Substitutions in a nanobody against BamD

The target is outer membrane protein assembly factor BamD from Eubacteriales, possibly a single domain of it.

Target sequence: MICDELFNKACEEKINGNLERAYELFSEIVFYYPGTEYAIFANEEMTALSAMNSEYLDVMYEQSIA

Starting nanobody, numbered sequentially along the chain: QVQLQESGGGLVQAGGSLRLSCAASGNTSRILITGWYRQAPGKERELVASITSKGKLHYADSVKGRFTISRDNAKNTVYLQMNSLKPEDTAVYYCAALSSPPSGSGRRNGENPIYWGQGTQVTVSS

Structure prediction before any mutation:
């Protein structure tokens, strides 16, 4: 899968308010495409999302599975 | 603050199997993705397989159907079961882990977010 397409999808999920999904996609970019500019931007996005409410994101994910 | 220790590499004949282990220690509660990269001489390092904290799996096309990644949370250990090995699988295999940023503090400027093990050699003879 092309890195820029994955990054654009992560940004769309963030804009649409799907923050847990956006966080997950950004983490995949960081891990799958290390050393790219997209990975740097994705890491910055992860940091921002984590600072907002990491406990909220974790709770939302667990509730959606159950 | 996360340490990764690989084991299980070695020499095996084509068609054989090996199981690699990656034991994690330190701040393991923040690990989001653990996986395996490999690097053959003269080639770039490539992603082989990964597993997320939520159980999502990913495999490189070259290993699908032959390799299986799994996790034992009680042991903080991720495994790579490698079956039907080919000489093309010969490489140093590295365990890698991505941890989440600490809440409210972020990562240090310039810090690489991925932790790497020392690597384990896998050699597949024809």
């Amino acid at each position: 899968m092309i890195c820029d397409e994955l990054f654009n999808k992560a940004c769309e999920e963030k804009i649409n308010g799907n923050l847990e999904r956006a966080y997950e996609l950004f983490s995949e970019i960081v891990f799958y495409y290390p050393g790219t500019e997209y990975a740097i931007f994705a890491n910055e996005e992860m940091t921002a999302l984590s600072a907002m409410n990491s406990e909220y994101l974790d709770v939302m994910y667990e509730q959606s599975i159950a | 603050q996360v340490q990764l220790q690989e084991s299980g590499g070695g020499l095996v004949q084509a068609g054989g199997s090996l199981r690699l282990s990656c034991a994690a220690s330190g701040n393991t509660s923040r690990i989001l993705i653990t996986g395996w990269y490999r690097q053959a001489p003269g080639k770039e390092r490539e992603l082989v397989a990964s597993i997320t904290s939520k159980g999502k799996l990913h495999y490189a096309d070259s290993v699908k159907g032959r390799f299986t990644i799994s996790r034992d949370n009680a042991k903080n250990t991720v495994y790579l079961q490698m079956n039907s090995l080919k000489p093309e699988d010969t490489a140093v295999y590295y365990c890698a882990a991505l941890s989440s940023p600490p809440s409210g503090s972020g990562r240090r400027n310039g810090e690489n977010p991925i932790y790497w093990g020392q690597g384990t050699q896998v050699t597949v003879s024809s």

All structures and binding outcomes here are computer predictions, not measurements.

How does the candidate I33L/A96D/I114V compare with the starting nanobody, the first template?

Result: It scores far below, and no reliable complex is predicted. In the template, I33 lies against target E28 and F31, A96 against F31, and I114 against V30. Aspartate may be unwelcome in this largely nonpolar patch, though all three substitutions could contribute.

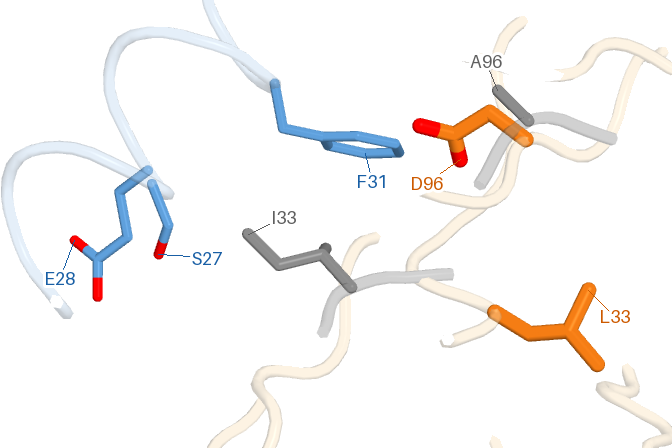
I33L and A96D, laid onto the template's pose, near target S27, E28 and F31, with old side chains gray, new ones orange and target residues blue. In every panel, a dashed line is a polar contact in that particular model; only those that persist from model to model count as bonds in the text.

What follows from S100P/G104S in CDR3?

Result: This candidate scores above the template and replaces it. P100 grazes target Y23 and M46, where serine grazed only Y23, and S104 loses glycine's faint contact with A51. The binder repositions, its K56 settling against target E28 while its P101 leaves M46 and S50. Proline might stiffen the loop, but the contacts offer no clear explanation.

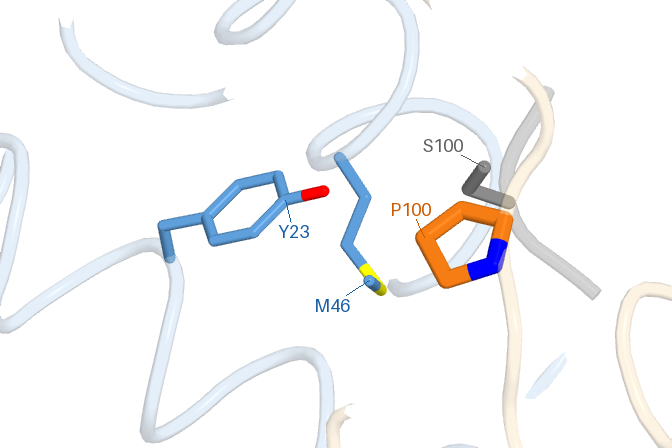
S100P beside target Y23 and M46.

How does R30K/A97I fare?

Result: It scores far below the template, without a dependable binding mode. R30 in CDR1 had a salt bridge to target D58, and A97 in CDR3 just reached F31. Lysine keeps the charge, so arginine's geometry may matter, or isoleucine may be too bulky.

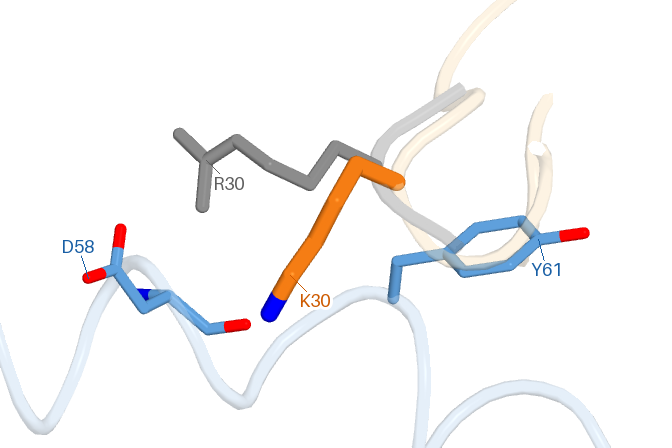
R30K, laid onto the template's pose, near target D58 and Y61.

What happens with S53A in CDR2 and N112F in CDR3?

Result: S53A/N112F scores above the template and is carried forward. N112 had no lasting contact, but in the rearranged complex F112 nestles among target Y23, M46, T47 and L57, with a backbone hydrogen bond to N43. Position 53 only trades a light touch on S64 for ones on Y61 and E62. Burying an aromatic ring in a mostly hydrophobic patch is the likelier cause, though neither substitution is tested alone.

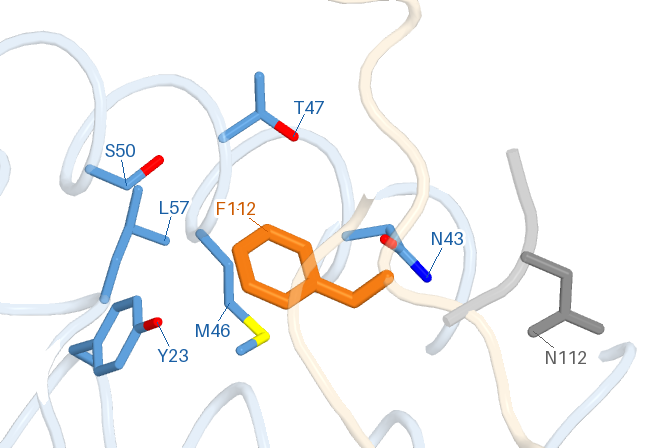
N112F among target Y23, N43, M46, T47, S50 and L57, with the old binder laid onto the new pose.

Where does I31F/T34V/K54D land?

Result: Below the template. K54 in CDR2 formed salt bridges with target E20 and E24, whereas D54 puts a negative charge near E24. Binder K56 also loses its packing against target E28. Contacts at CDR1 positions 31 and 34 are unchanged, which points to the charge reversal.

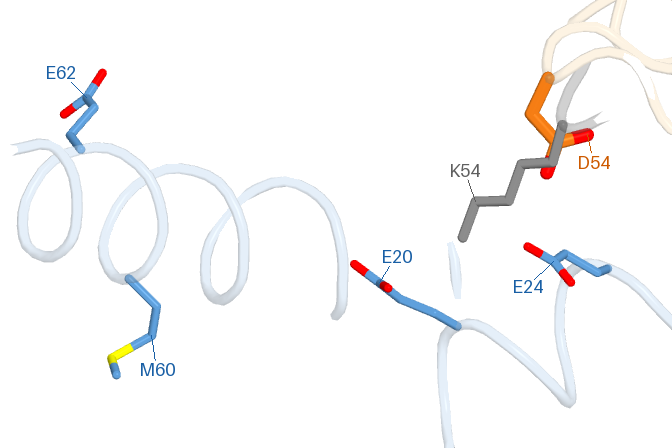
K54D with target E20, E24, M60 and E62.

What about replacing two glycines, as in G35L/G55I?

Result: The candidate scores far below the template and cannot be placed with confidence. G35 in CDR1 skimmed target F31, and G55 in CDR2 skimmed I65. Large side chains may not fit there, or the backbone may need glycine's flexibility.

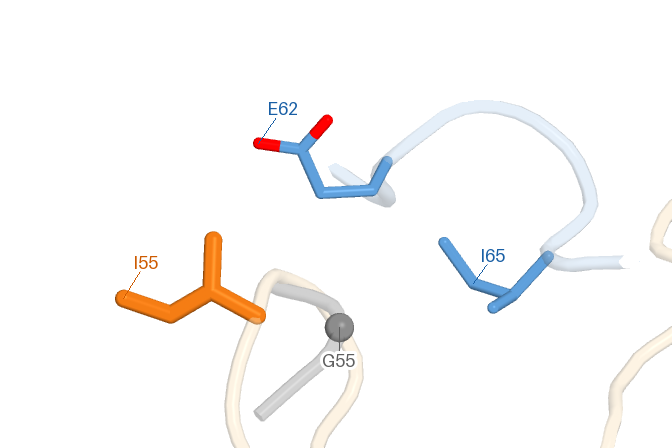
G55I, laid onto the template's pose, near target E62 and I65.

How does S29E/R30I/G35M, all in CDR1, compare?

Result: It too scores far below, with no trustworthy complex. S29 had no stable contact, but R30 rested on target L57 and hydrogen-bonded to its backbone, which an isoleucine side chain cannot do. Methionine may also crowd the space between binder position 35 and target F31.

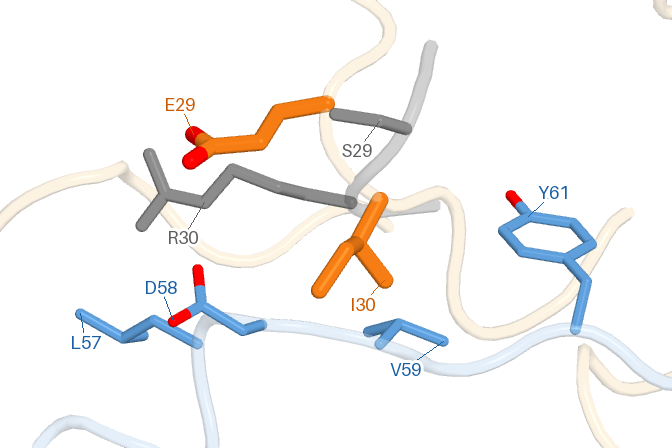
R30I and S29E, laid onto the template's pose, near target L57, D58, V59 and Y61.

What is the effect of A53L/L98I?

Result: The pair scores far below the template. L53 fits against target M60, Y61 and S64, more contact than alanine made, and binder S29 gains Y61. In CDR3, I98 keeps target V30 and F31 but loses leucine's contact with S27. Isoleucine's branching near the backbone may fit poorly, or L53 may crowd the target loop.

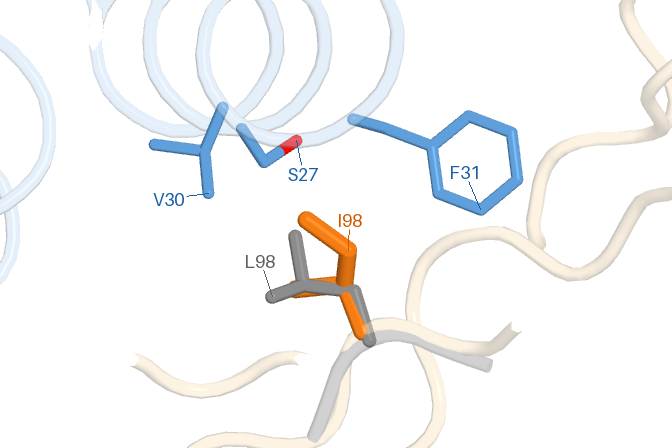
L98I beside target S27, V30 and F31.

How does S50D/I51T/F112P perform?

Result: Far below the template. The binder moves, and P112 meets target V30, A39 and N43 instead of the patch phenylalanine filled. In CDR2, D50 keeps target F31 and adds packing and a hydrogen bond with Y32, while T51 loses a faint contact with I65. Binder G110 also loses its backbone hydrogen bond to target T47. Removing the ring plausibly outweighs the gains.

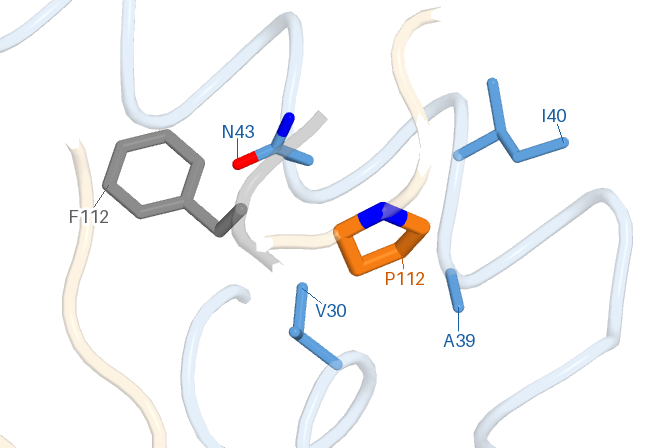
F112P with target V30, A39, I40 and N43, the old binder laid onto the new pose.

What does K54H/P100A do?

Result: It scores below the template. Histidine, usually uncharged, only brushes target E24, M60 and S64, giving up lysine's salt bridges. A100 merely grazes Y23, where proline lay against L57. New contacts from binder L32, R107 and N109 apparently do not compensate.

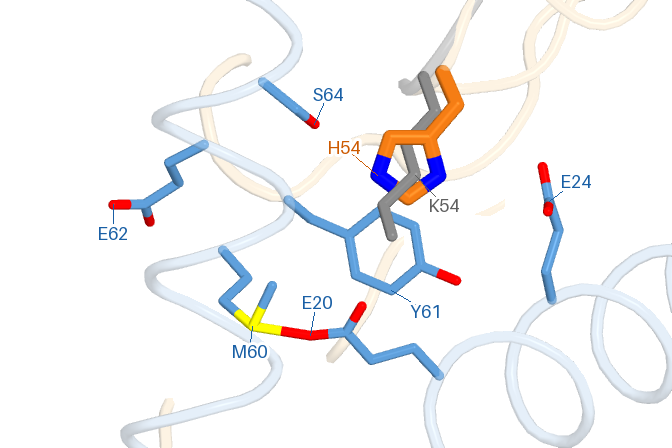
K54H with target E20, E24, M60, Y61, E62 and S64.

How does the template compare with T34L/K56H/F112N?

Result: The candidate scores far below it. In an altered orientation, N112 hydrogen-bonds to target N43 and touches M46 but gives up Y23, T47 and L57. H56 in CDR2 makes a hydrogen bond to target E28 in place of lysine's salt bridge, while position 34 still just reaches F31. Both the lost ring and the lost charge may count.

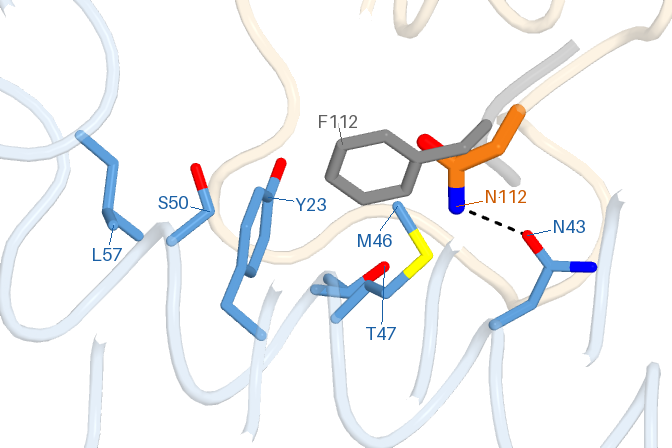
F112N among target Y23, N43, M46, T47, S50 and L57.

What comes of two tyrosines in CDR3, L98Y/F112Y?

Result: They score far below the template. Y98 keeps target S27 and V30, loses F31, and reaches M46 and N43, both former partners of F112. The binder reorients, leaving Y112 loosely near target P34, G35, A39 and I40. Y98 may displace it, or its own hydroxyl may suit the original patch poorly.

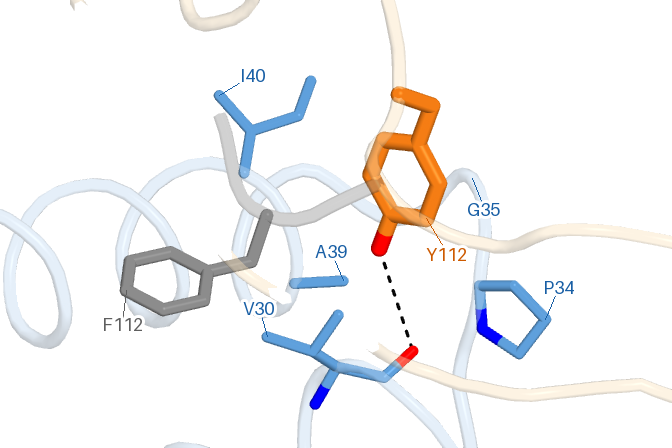
F112Y near target V30, P34, G35, A39 and I40, with the old binder laid onto the new pose.

Where does L32Y/G110P/F112N fall?

Result: Far below the template. Y32 in the binder's CDR1 keeps target Y23 and adds Y61, but the complex rearranges and neither P110 nor N112 holds a lasting contact. Proline's side chain replaces a glycine whose backbone bonded to target T47. As before, losing F112 is the leading suspect.

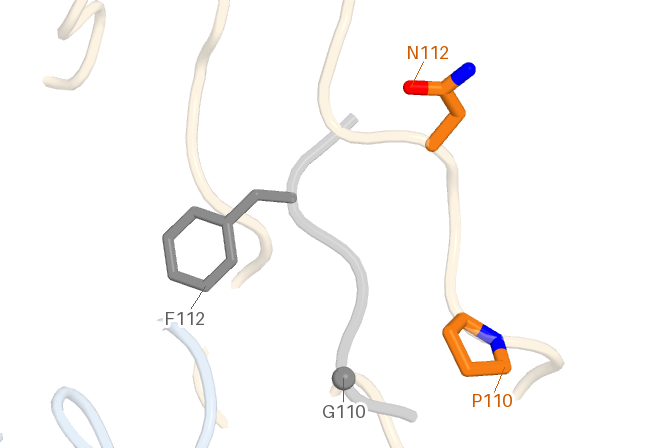
F112N and G110P, the old binder laid onto the new pose, with no target residue close enough to draw.

How does S29M/S50V turn out?

Result: It scores below the template. M29 lightly meets target M60, where serine had no steady partner, and V50 adds target Y32 to serine's contact with F31. Binder R71 and I114 gain contacts too, so the contacts leave the decline unexplained.

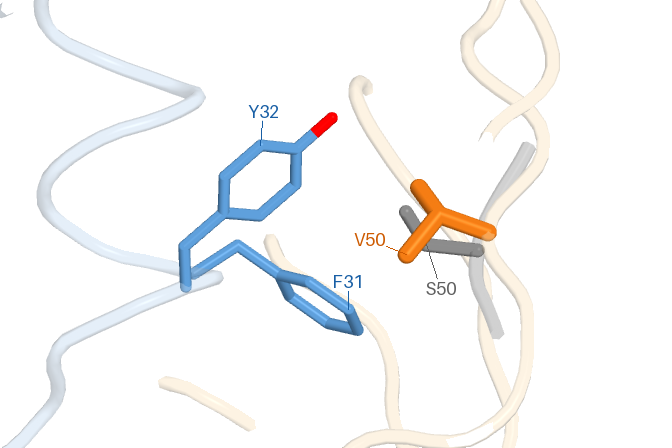
S50V beside target F31 and Y32.

And I33S/S50E?

Result: This candidate scores far below, and its placement is unreliable. I33 in CDR1 covered target S27, E28 and F31, and binder S50 also touched F31. Serine at 33 probably leaves a gap, while glutamate at 50 brings charge beside a nonpolar ring on an already acidic target.

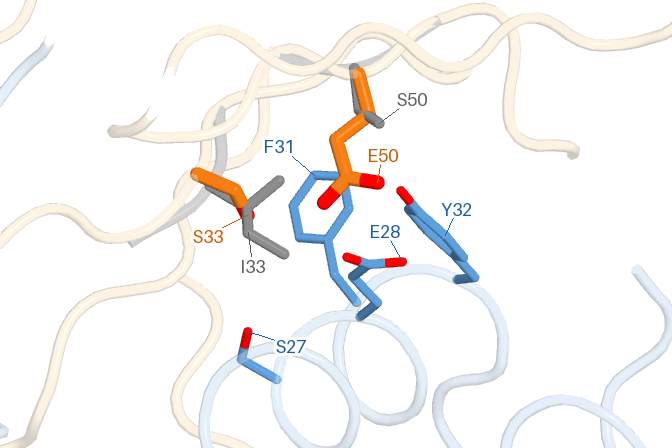
I33S and S50E, laid onto the template's pose, near target S27, E28, F31 and Y32.

What results from P101R/G110P/E111R in CDR3?

Result: The candidate scores above the template and takes its place. R111 lies against target T47, which glutamate only brushed, and binder I114 gains target F31. Position 101 has no stable contact before or after. P110 loses the hydrogen bond to T47 and just reaches N43, so that bond seems dispensable. Added positive charge may suit the acidic target, although neither arginine forms a salt bridge and no substitution is isolated.

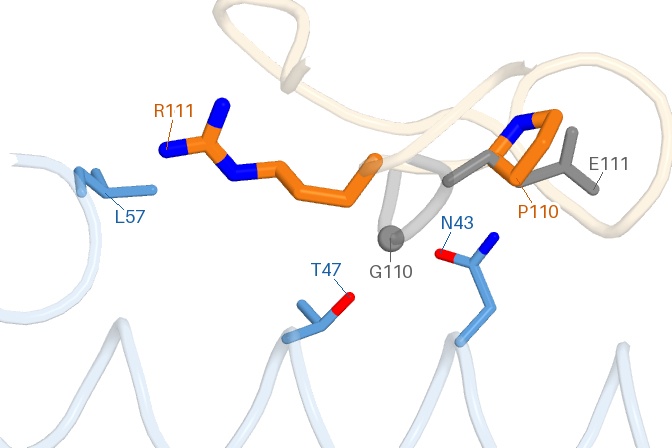
E111R and G110P near target N43, T47 and L57.

How does G35V/I114F compare?

Result: It scores far below the template, yielding no convincing complex. G35 sat at the edge of target F31, and I114 in CDR3 lay against F31 and P34. Enlarging both may overcrowd that ring.

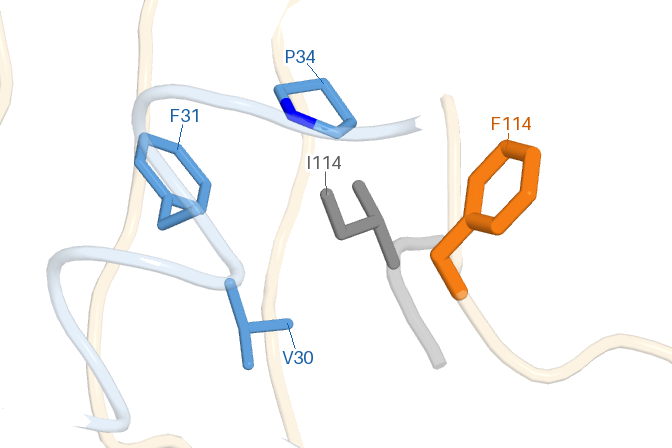
I114F, laid onto the template's pose, near target V30, F31 and P34.

The best design carries S53A/S100P/P101R/G104S/G110P/E111R/N112F. It scores far above the starting nanobody in predicted binding, with a confidently modelled interface.

Final sequence: QVQLQESGGGLVQAGGSLRLSCAASGNTSRILITGWYRQAPGKERELVASITAKGKLHYADSVKGRFTISRDNAKNTVYLQMNSLKPEDTAVYYCAALSPRPSSSGRRNPRFPIYWGQGTQVTVSS

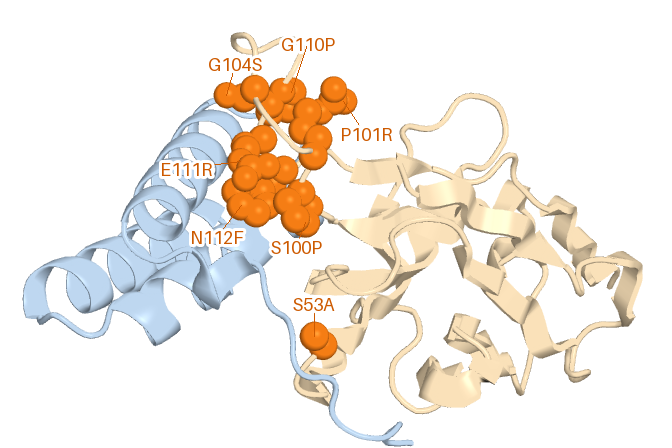
The final complex, target pale blue and binder pale orange, with side chains that differ from the start as orange spheres.

The predictions favor a binder that covers two hydrophobic areas. Target F31 is surrounded by binder I33, Y37, L47, S50, A96, L98 and I114, a mostly nonpolar set that seems to need its present shapes. The patch at target Y23, M46 and L57 favors phenylalanine at binder 112, with P100 alongside on L57.

Around these, the predictions favor positive side chains facing the target's acids: K54 for E20 and E24, K56 for E28, and R30 for D58. Binder T28, I31, A53, R71 and N73 hold the target's loop at Y61 and E62, largely through hydrogen bonds involving backbone atoms.

They disfavor replacing F112 or those basic residues, enlarging G35, and putting acids at binder 50 or 96 beside target F31. Since every candidate combines substitutions, these preferences are inferences, and extra contacts alone do not guarantee better predicted binding.